Refining a minibinder against a Gemmata protein

The target was a carboxypeptidase regulatory-like domain-containing protein from Gemmata, possibly just one domain of it: MRIWLTMAAVCAALAAAGCGSKRPGEVPVYPVKGRVTFRGEPMPHAVVTFYPLGQPFAQALKCRANADPDGNYRLTTYELNDGAPEGEYGVILYVPPAPPEPHALEVPNPPDRLKGAYLDPAKSKLRYTVRPEPNTINIDLP

The starting binder was a helical chain of 73 residues: QIIVIIEIIRITRRIIRRIRRVRRRRSNREKVRQRTRFLIQDAIDSIYYILKENGLSISFYKLYVKYLIYKYV

The predicted pose of the binder on its target:
Amino acid sequence: MRIWLTMAAVCAALAAAGCGSKRPGEVPVYPVKGRVTFRGEPMPHAVVTFYPLGQPFAQALKCRANADPDGNYRLTTYELNDGAPEGEYGVILYVPPAPPEPHALEVPNPPDRLKGAYLDPAKSKLRYTVRPEPNTINIDLP
Amino acid sequence: QIIVIIEIIRITRRIIRRIRRVRRRRSNREKVRQRTRFLIQDAIDSIYYILKENGLSISFYKLYVKYLIYKYV
Repeated sequence: MRIWLTMAAVCAALAAAGCGSKRPGEVPVYPVKGRVTFRGEPMPHAVVTFYPLGQPFAQALKCRANADPDGNYRLTTYELNDGAPEGEYGVILYVPPAPPEPHALEVPNPPDRLKGAYLDPAKSKLRYTVRPEPNTINIDLP
Repeated sequence: QIIVIIEIIRITRRIIRRIRRVRRRRSNREKVRQRTRFLIQDAIDSIYYILKENGLSISFYKLYVKYLIYKYV
């Protein structure tokens, strides 16, 4: 009993001390997953970019994902699939005709399958809220 | 065009500074690559938006950003 209580206290203290191994300038992130569809059709390999509202787009911390073959995605901000900070977001989408190479940088030079409808943050009307909890955010395009 | 070029230079310097900070603090090589790639993609997205707003060709700046990848990744 006493050894277990001592070990539990040490584990709790270590967890508290190491919890949120944040670096200066990094904020808490929360998991974000979902699916991208267009008129009910999944959008495979969509490049999804969440940008926080209320900041110039060029200066904003962006959260991004590449959708899988079924259109499912998980956001990355600081580390793979860690999610996004809480707040209000606009979204831009780029759907290339073929999947990009893994680890390749995506440049919207191949024609976008959505014909640029969601490439411009000034014109995109996609708005979503990331809550301080696990989020499921489906992007269903009309 | 000089204002647009100045803004692109500012974004580039900011991204390079962040990449250097990531490299100083990381012991995990894969984490450093992941963070560096994300930071370069952020720059690509920002530059694309600026060029598009100003009606400028993105071909030249794609080569510049690819050079950053080559140098820092």

The site spanned the target's N-terminal helix, several strands and neighbouring loops, a mix of nonpolar and charged surfaces. Every structure and binding outcome here was computed rather than measured. Each design made a few swaps in the parent, meaning the best design up to that point.

Design 1. We began in helix 2, with R to L at position 35, F to N at position 38 and Q to L at position 41. The starting binder could not be placed reliably, so the old residues had no known partners. The change was predicted to help binding greatly, and this became the parent. L35 lay against the target's E79 and L80. N38 and L41 met the target's R64, with L41 adding a backbone hydrogen bond. The leucines may have supplied a nonpolar docking face, though no swap was tested alone.

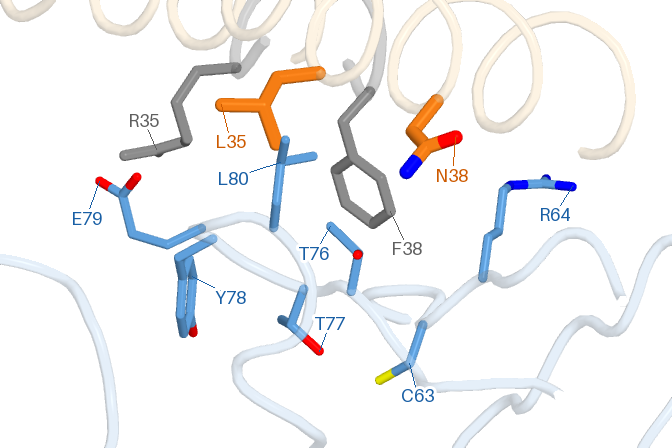
R to L at position 35 and F to N at position 38 near the target's R64, E79 and L80, with old side chains gray, new ones orange and target residues blue. In every panel, a dashed line is a polar contact in that particular model; the description keeps to bonds found in a majority of the models.

Design 2. Next came R to F at position 21 in helix 1, K to E at position 31 and I to K at position 44 in helix 2, and Y to F at position 67 in helix 3. R21 had grazed the target's P24 and K31 had rested on its L80, while I44 and Y67 lacked steady partners. Predicted engagement intensified, and all four were kept. F21 packed on the target's R23 and P24, F67 on its L14, and K44 hydrogen-bonded to its N109 and E106 backbone. These additions probably outweighed placing E31 near the target's like-charged E79.

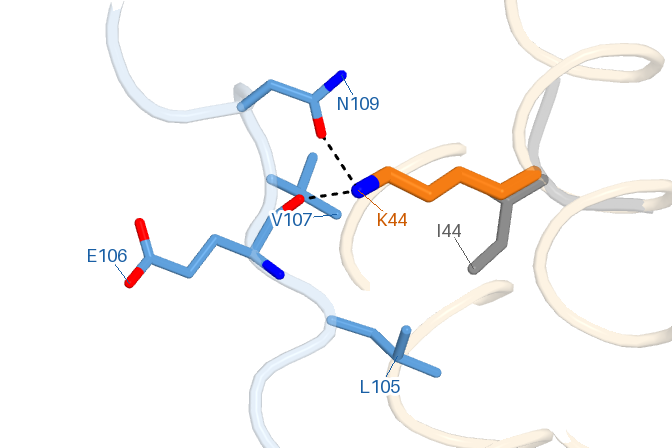
I to K at position 44 near the target's E106 and N109, with the old binder overlaid on the new pose.

Design 3. Helix 2 received K to V at position 44 and S to D at position 46. K44 had bonded to the target's E106 and N109, and S46 to its K62 and A58 backbone. The computed verdict was sharply reduced binding, so the parent stayed. V44 only brushed the target's V107 and P108. D46 formed a salt bridge with the target's K62, but binder D42 lost its own. Both swaps removed hydrogen-bond donors, which may explain the cost.

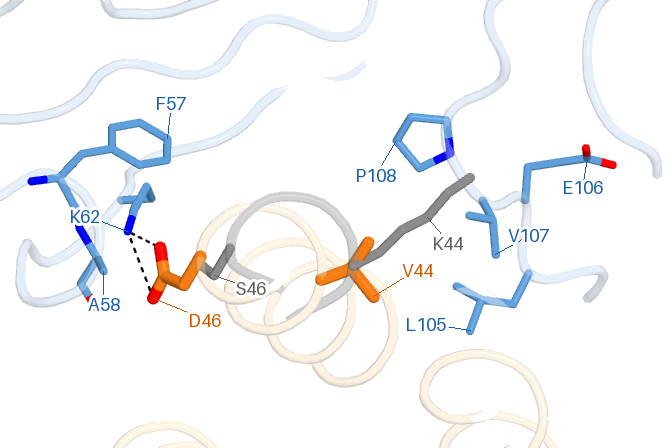
S to D at position 46 and K to V at position 44, with the target's A58, K62, E106 and V107.

Design 4. In helix 3, the swaps were F to P at position 60 and K to R at position 62. F60 had covered the target's T6, M7 and V10, and binder K62 had leaned on its V107. In the model, this form gripped about as tightly, and it was not adopted. Neither new residue found a steady partner, and the pose shifted. The lost contacts were perhaps dispensable, though they do not explain the tie.

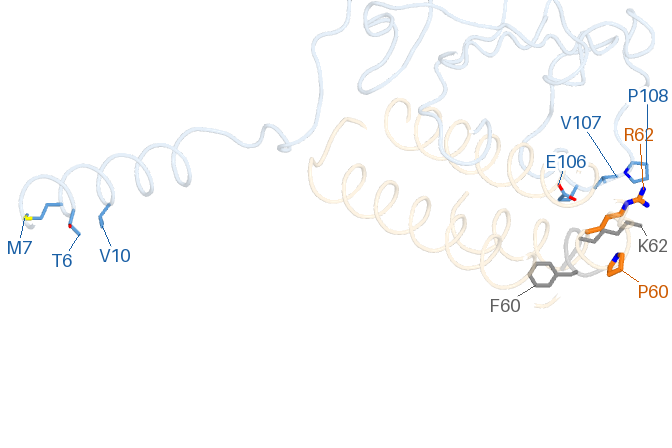
F to P at position 60 and K to R at position 62, with the target's T6, M7, V10 and V107.

Design 5. Helix 1 took R to E at position 10 and I to V at position 11. R10 had skimmed the target's Q59, and I11 had sat on its A58. With these swaps, the binder was predicted to hold more firmly, and it became the parent. The new residues kept the same partners, leaving the gain unexplained by contacts. Less positive charge on an arginine-rich helix may have helped.

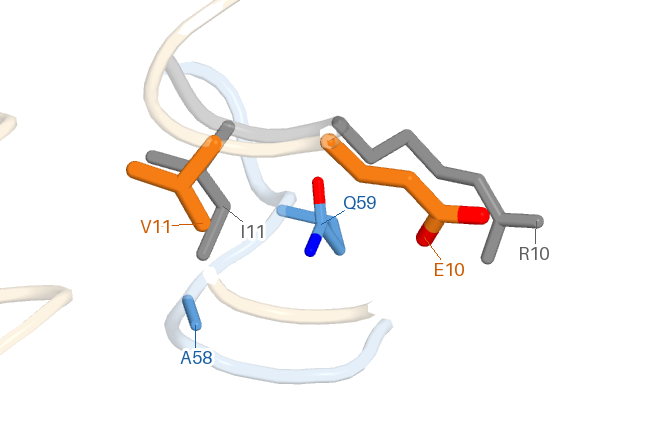
I to V at position 11 and R to E at position 10 beside the target's A58 and Q59.

Design 6. Then came R to I at position 14 in helix 1 and I to L at position 40 in helix 2. R14 had hydrogen-bonded to the target's A58 backbone and packed on its Q59, despite lying near its positive K62. I40 had touched the target's L105. The change hurt predicted binding and was dropped. L40 kept its partner, but I14 retained only the packing, and binder R18 lost the target's E26 and Y78. R14 may have helped seat the helix.

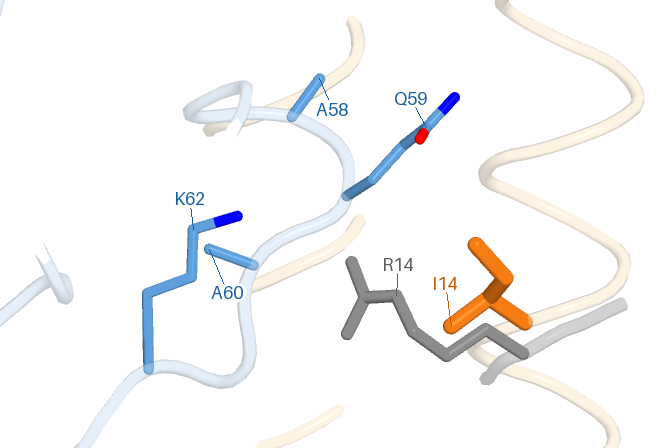
R to I at position 14 near the target's A58, Q59 and K62.

Design 7. This design paired R to E at position 14 with R to K at position 26, in the loop after helix 1. R14 had bonded to the target's A58 backbone, while R26 had no steady partner. Modelled engagement waned, and the parent stood. K26 bridged to the target's E79, but E14 made no lasting contact, and binder R18 again lost the target's E26 and Y78. Arginine's reach and hydrogen bonding apparently mattered more than the nearby like charge.

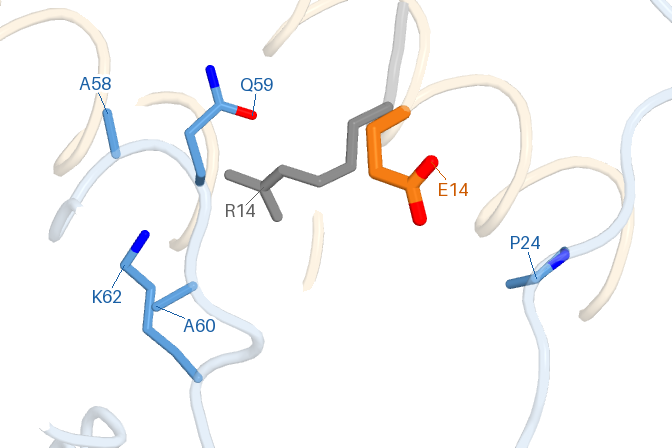
R to E at position 14, with the target's A58, Q59 and K62.

Design 8. Here the swaps were S to R at loop position 27 and Y to L at position 61 in helix 3. S27 had no regular partner, and Y61 had rested on the target's V107. The predicted verdict was improved binding, and both were carried forward. R27 formed a salt bridge with the target's E79, L61 stayed on its V107, and binder R18 gained a hydrogen bond to its G25 backbone. The new charge pair was a plausible contributor.

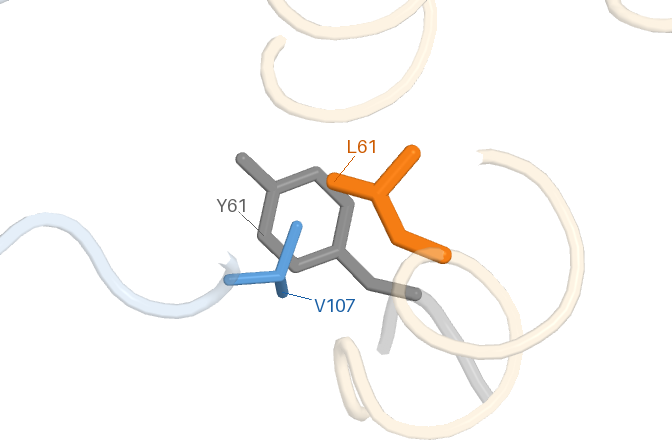
Y to L at position 61 beside the target's V107.

Design 9. We turned to L to A at position 35 and I to L at position 58, in the loop before helix 3. L35 had packed on the target's E79 and L80, and I58 had grazed its V107 and P108. This form was predicted to grip far less tightly and was set aside. Neither replacement held a contact, the pose moved, and binder V11 and R14 left the target's A58. Alanine was probably too short to preserve the packing.

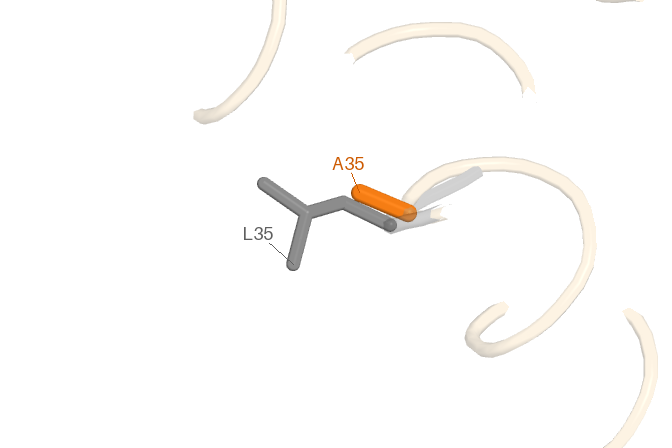
L to A at position 35, with the old binder overlaid on the new pose.

Design 10. Two aromatic residues changed, Y to D at position 49 in helix 2 and F to Y at position 67. Y49 had lain against the target's F57 and P121, and F67 against its L14. The modelled binder held much less firmly, so the parent remained. In a shifted pose, D49 touched the target's A58 instead, and Y67 had no steady partner, as before design 2. Added polarity likely suited these nonpolar patches poorly.

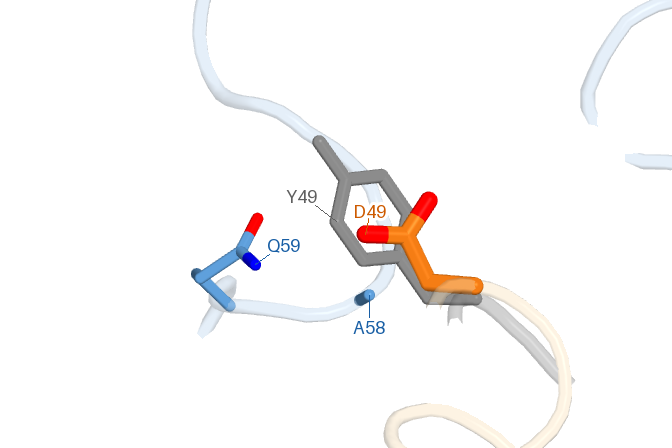
Y to D at position 49 near the target's A58 and Q59, with the old binder overlaid on the new pose.

Design 11. Back in helix 1 came I to L at position 9 and E to M at position 10. I9 had just reached the target's A12 and A13, and E10 its Q59. The change was roughly neutral for predicted binding and was not kept. L9 packed on the target's A9 and A13, and M10 on its Q59. Extra packing here seemed to add little.

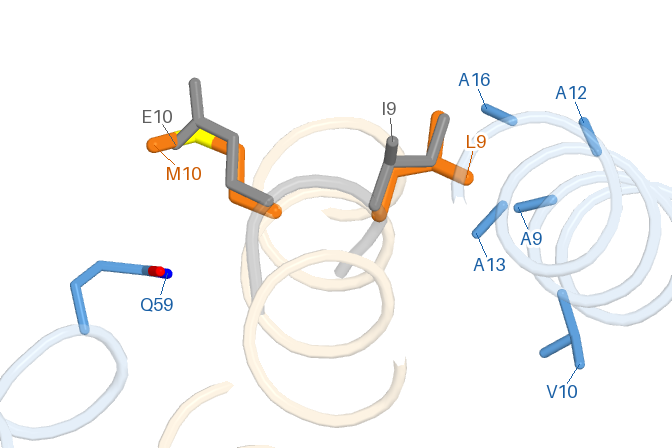
I to L at position 9 and E to M at position 10, with the target's A9, A13 and Q59.

Design 12. The next swaps were E to D at position 10 and F to Y at position 21. E10 had brushed the target's Q59, and F21 had covered its R23 and P24. Computed engagement persisted essentially unchanged, as did the parent. D10 remained marginal, while Y21 kept the packing and hydrogen-bonded to the target's R23. The shared ring probably mattered more than the hydroxyl.

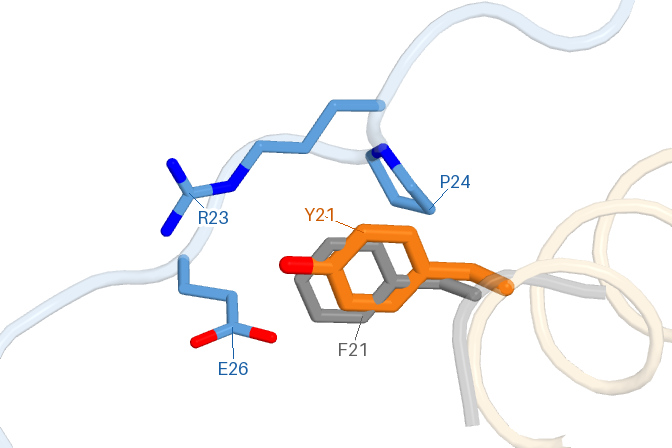
F to Y at position 21 beside the target's R23, P24 and E26.

Design 13. This design combined I to T at position 9, V to Q at position 11, R to T at position 14 and R to Y at position 27. On the target, I9 had grazed A12 and A13, V11 had touched A58, R14 had bonded to the A58 and Q59 backbone, and R27 had paired with E79. The modelled verdict was greatly reduced binding, and nothing was kept. T9 met the target's A13, and Q11 and Y27 found backbone hydrogen bonds. But T14 lost contact, the position 27 salt bridge vanished, and binder R18 came loose. Losing both arginines was a likely cause.

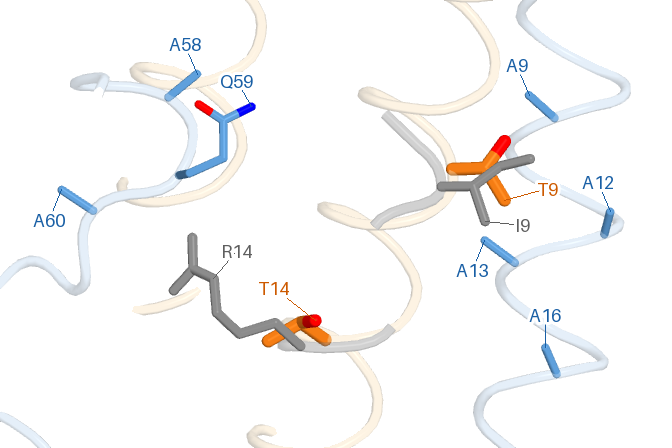
R to T at position 14 and I to T at position 9, with the target's A13, A58 and Q59.

Design 14. Next were V to E at position 11 and L to F at position 35. V11 had packed on the target's A58, and L35 on its E79 and L80. This form's predicted grip was far looser, and it was discarded. F35 spread onto the target's T76 and Y78 too, but E11 made only glancing contact, and binder R14 lost the target's A58 and Q59. Charge beside a nonpolar patch or the ring's bulk could have been responsible.

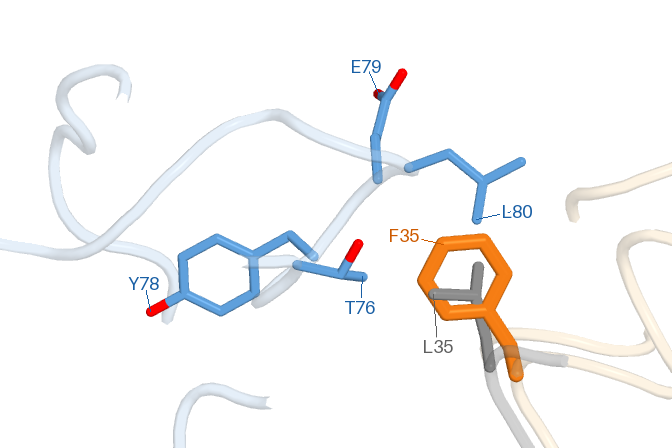
L to F at position 35 near the target's T76, Y78, E79 and L80.

Design 15. The swaps were R to I at position 18 and F to V at position 21 in helix 1, and R to K at position 37 in helix 2. On the target, R18 had packed on P24 and Y78, bonded to the G25 backbone and paired with E26. F21 had covered the target's R23 and P24, and R37 had skimmed its L105. The binder was expected to hold less firmly, so the parent stayed. All three replacements made only faint contact. The shorter I18 and V21 probably could not span the target's loop.

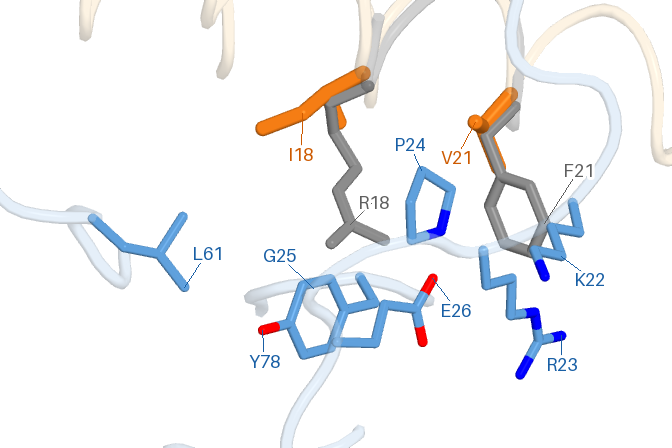
R to I at position 18 and F to V at position 21, with the target's R23, P24, E26 and Y78.

Design 16. This design made Q to I at position 1, at the binder's tip, and R to S at position 37. Q1 had no steady partner, and R37 had brushed the target's L105. The change hurt predicted binding and was not retained. I1 stayed unengaged, S37 grazed the target's E101 and L105, and binder R18 lost its bond to the target's G25. These small differences offered no clear explanation.

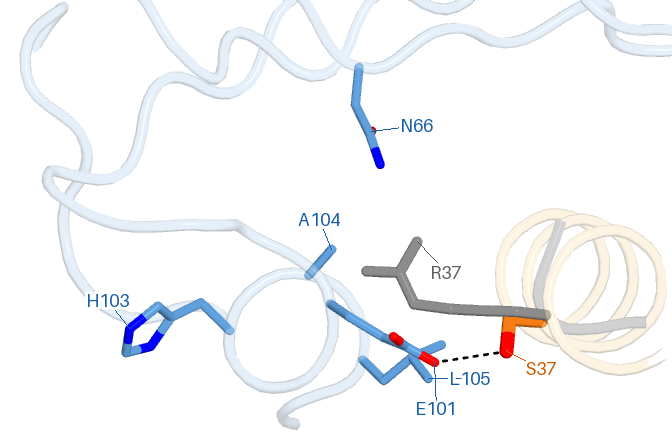
R to S at position 37 near the target's E101 and L105.

The best overall was design 8, which carried the swaps from designs 1, 2, 5 and 8. It had a confidently modelled interface and far better predicted binding than the start: QIIVIIEIIEVTRRIIRRIRFVRRRRRNREEVRQLTRNLILDAKDSIYYILKENGLSISFLKLYVKFLIYKYV

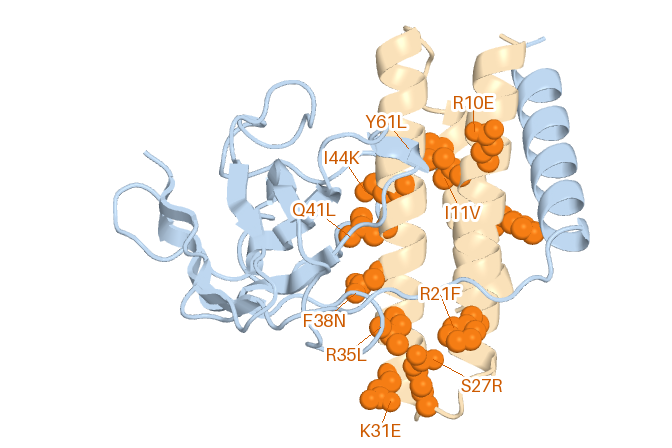
The final complex, with the target pale blue, the binder pale orange and side chains that differ from the start as orange spheres.

So what did this target want? The predictions favored long, positive side chains at binder positions 14, 18, 27 and 44. R14 and K44 donated hydrogen bonds to the target's backbone, while R18 and R27 paired with its E26 and E79. Nearby in helix 2, the small donor S46 and the acidic D42 and D45 engaged the target's K62 and R64.

For packing, the predictions favored leucine at binder positions 35 and 41, a small nonpolar residue at 11, an aromatic ring at 21, tyrosine at 49 and phenylalanine at 67. Binder positions 9, 10, 60 and 62 appeared more tolerant.

The predictions argued against replacing R14 or R18, shortening K44, changing the size of L35 and putting acids at binder positions 11 or 49. Since swaps always came in groups, each of these preferences remained an inference.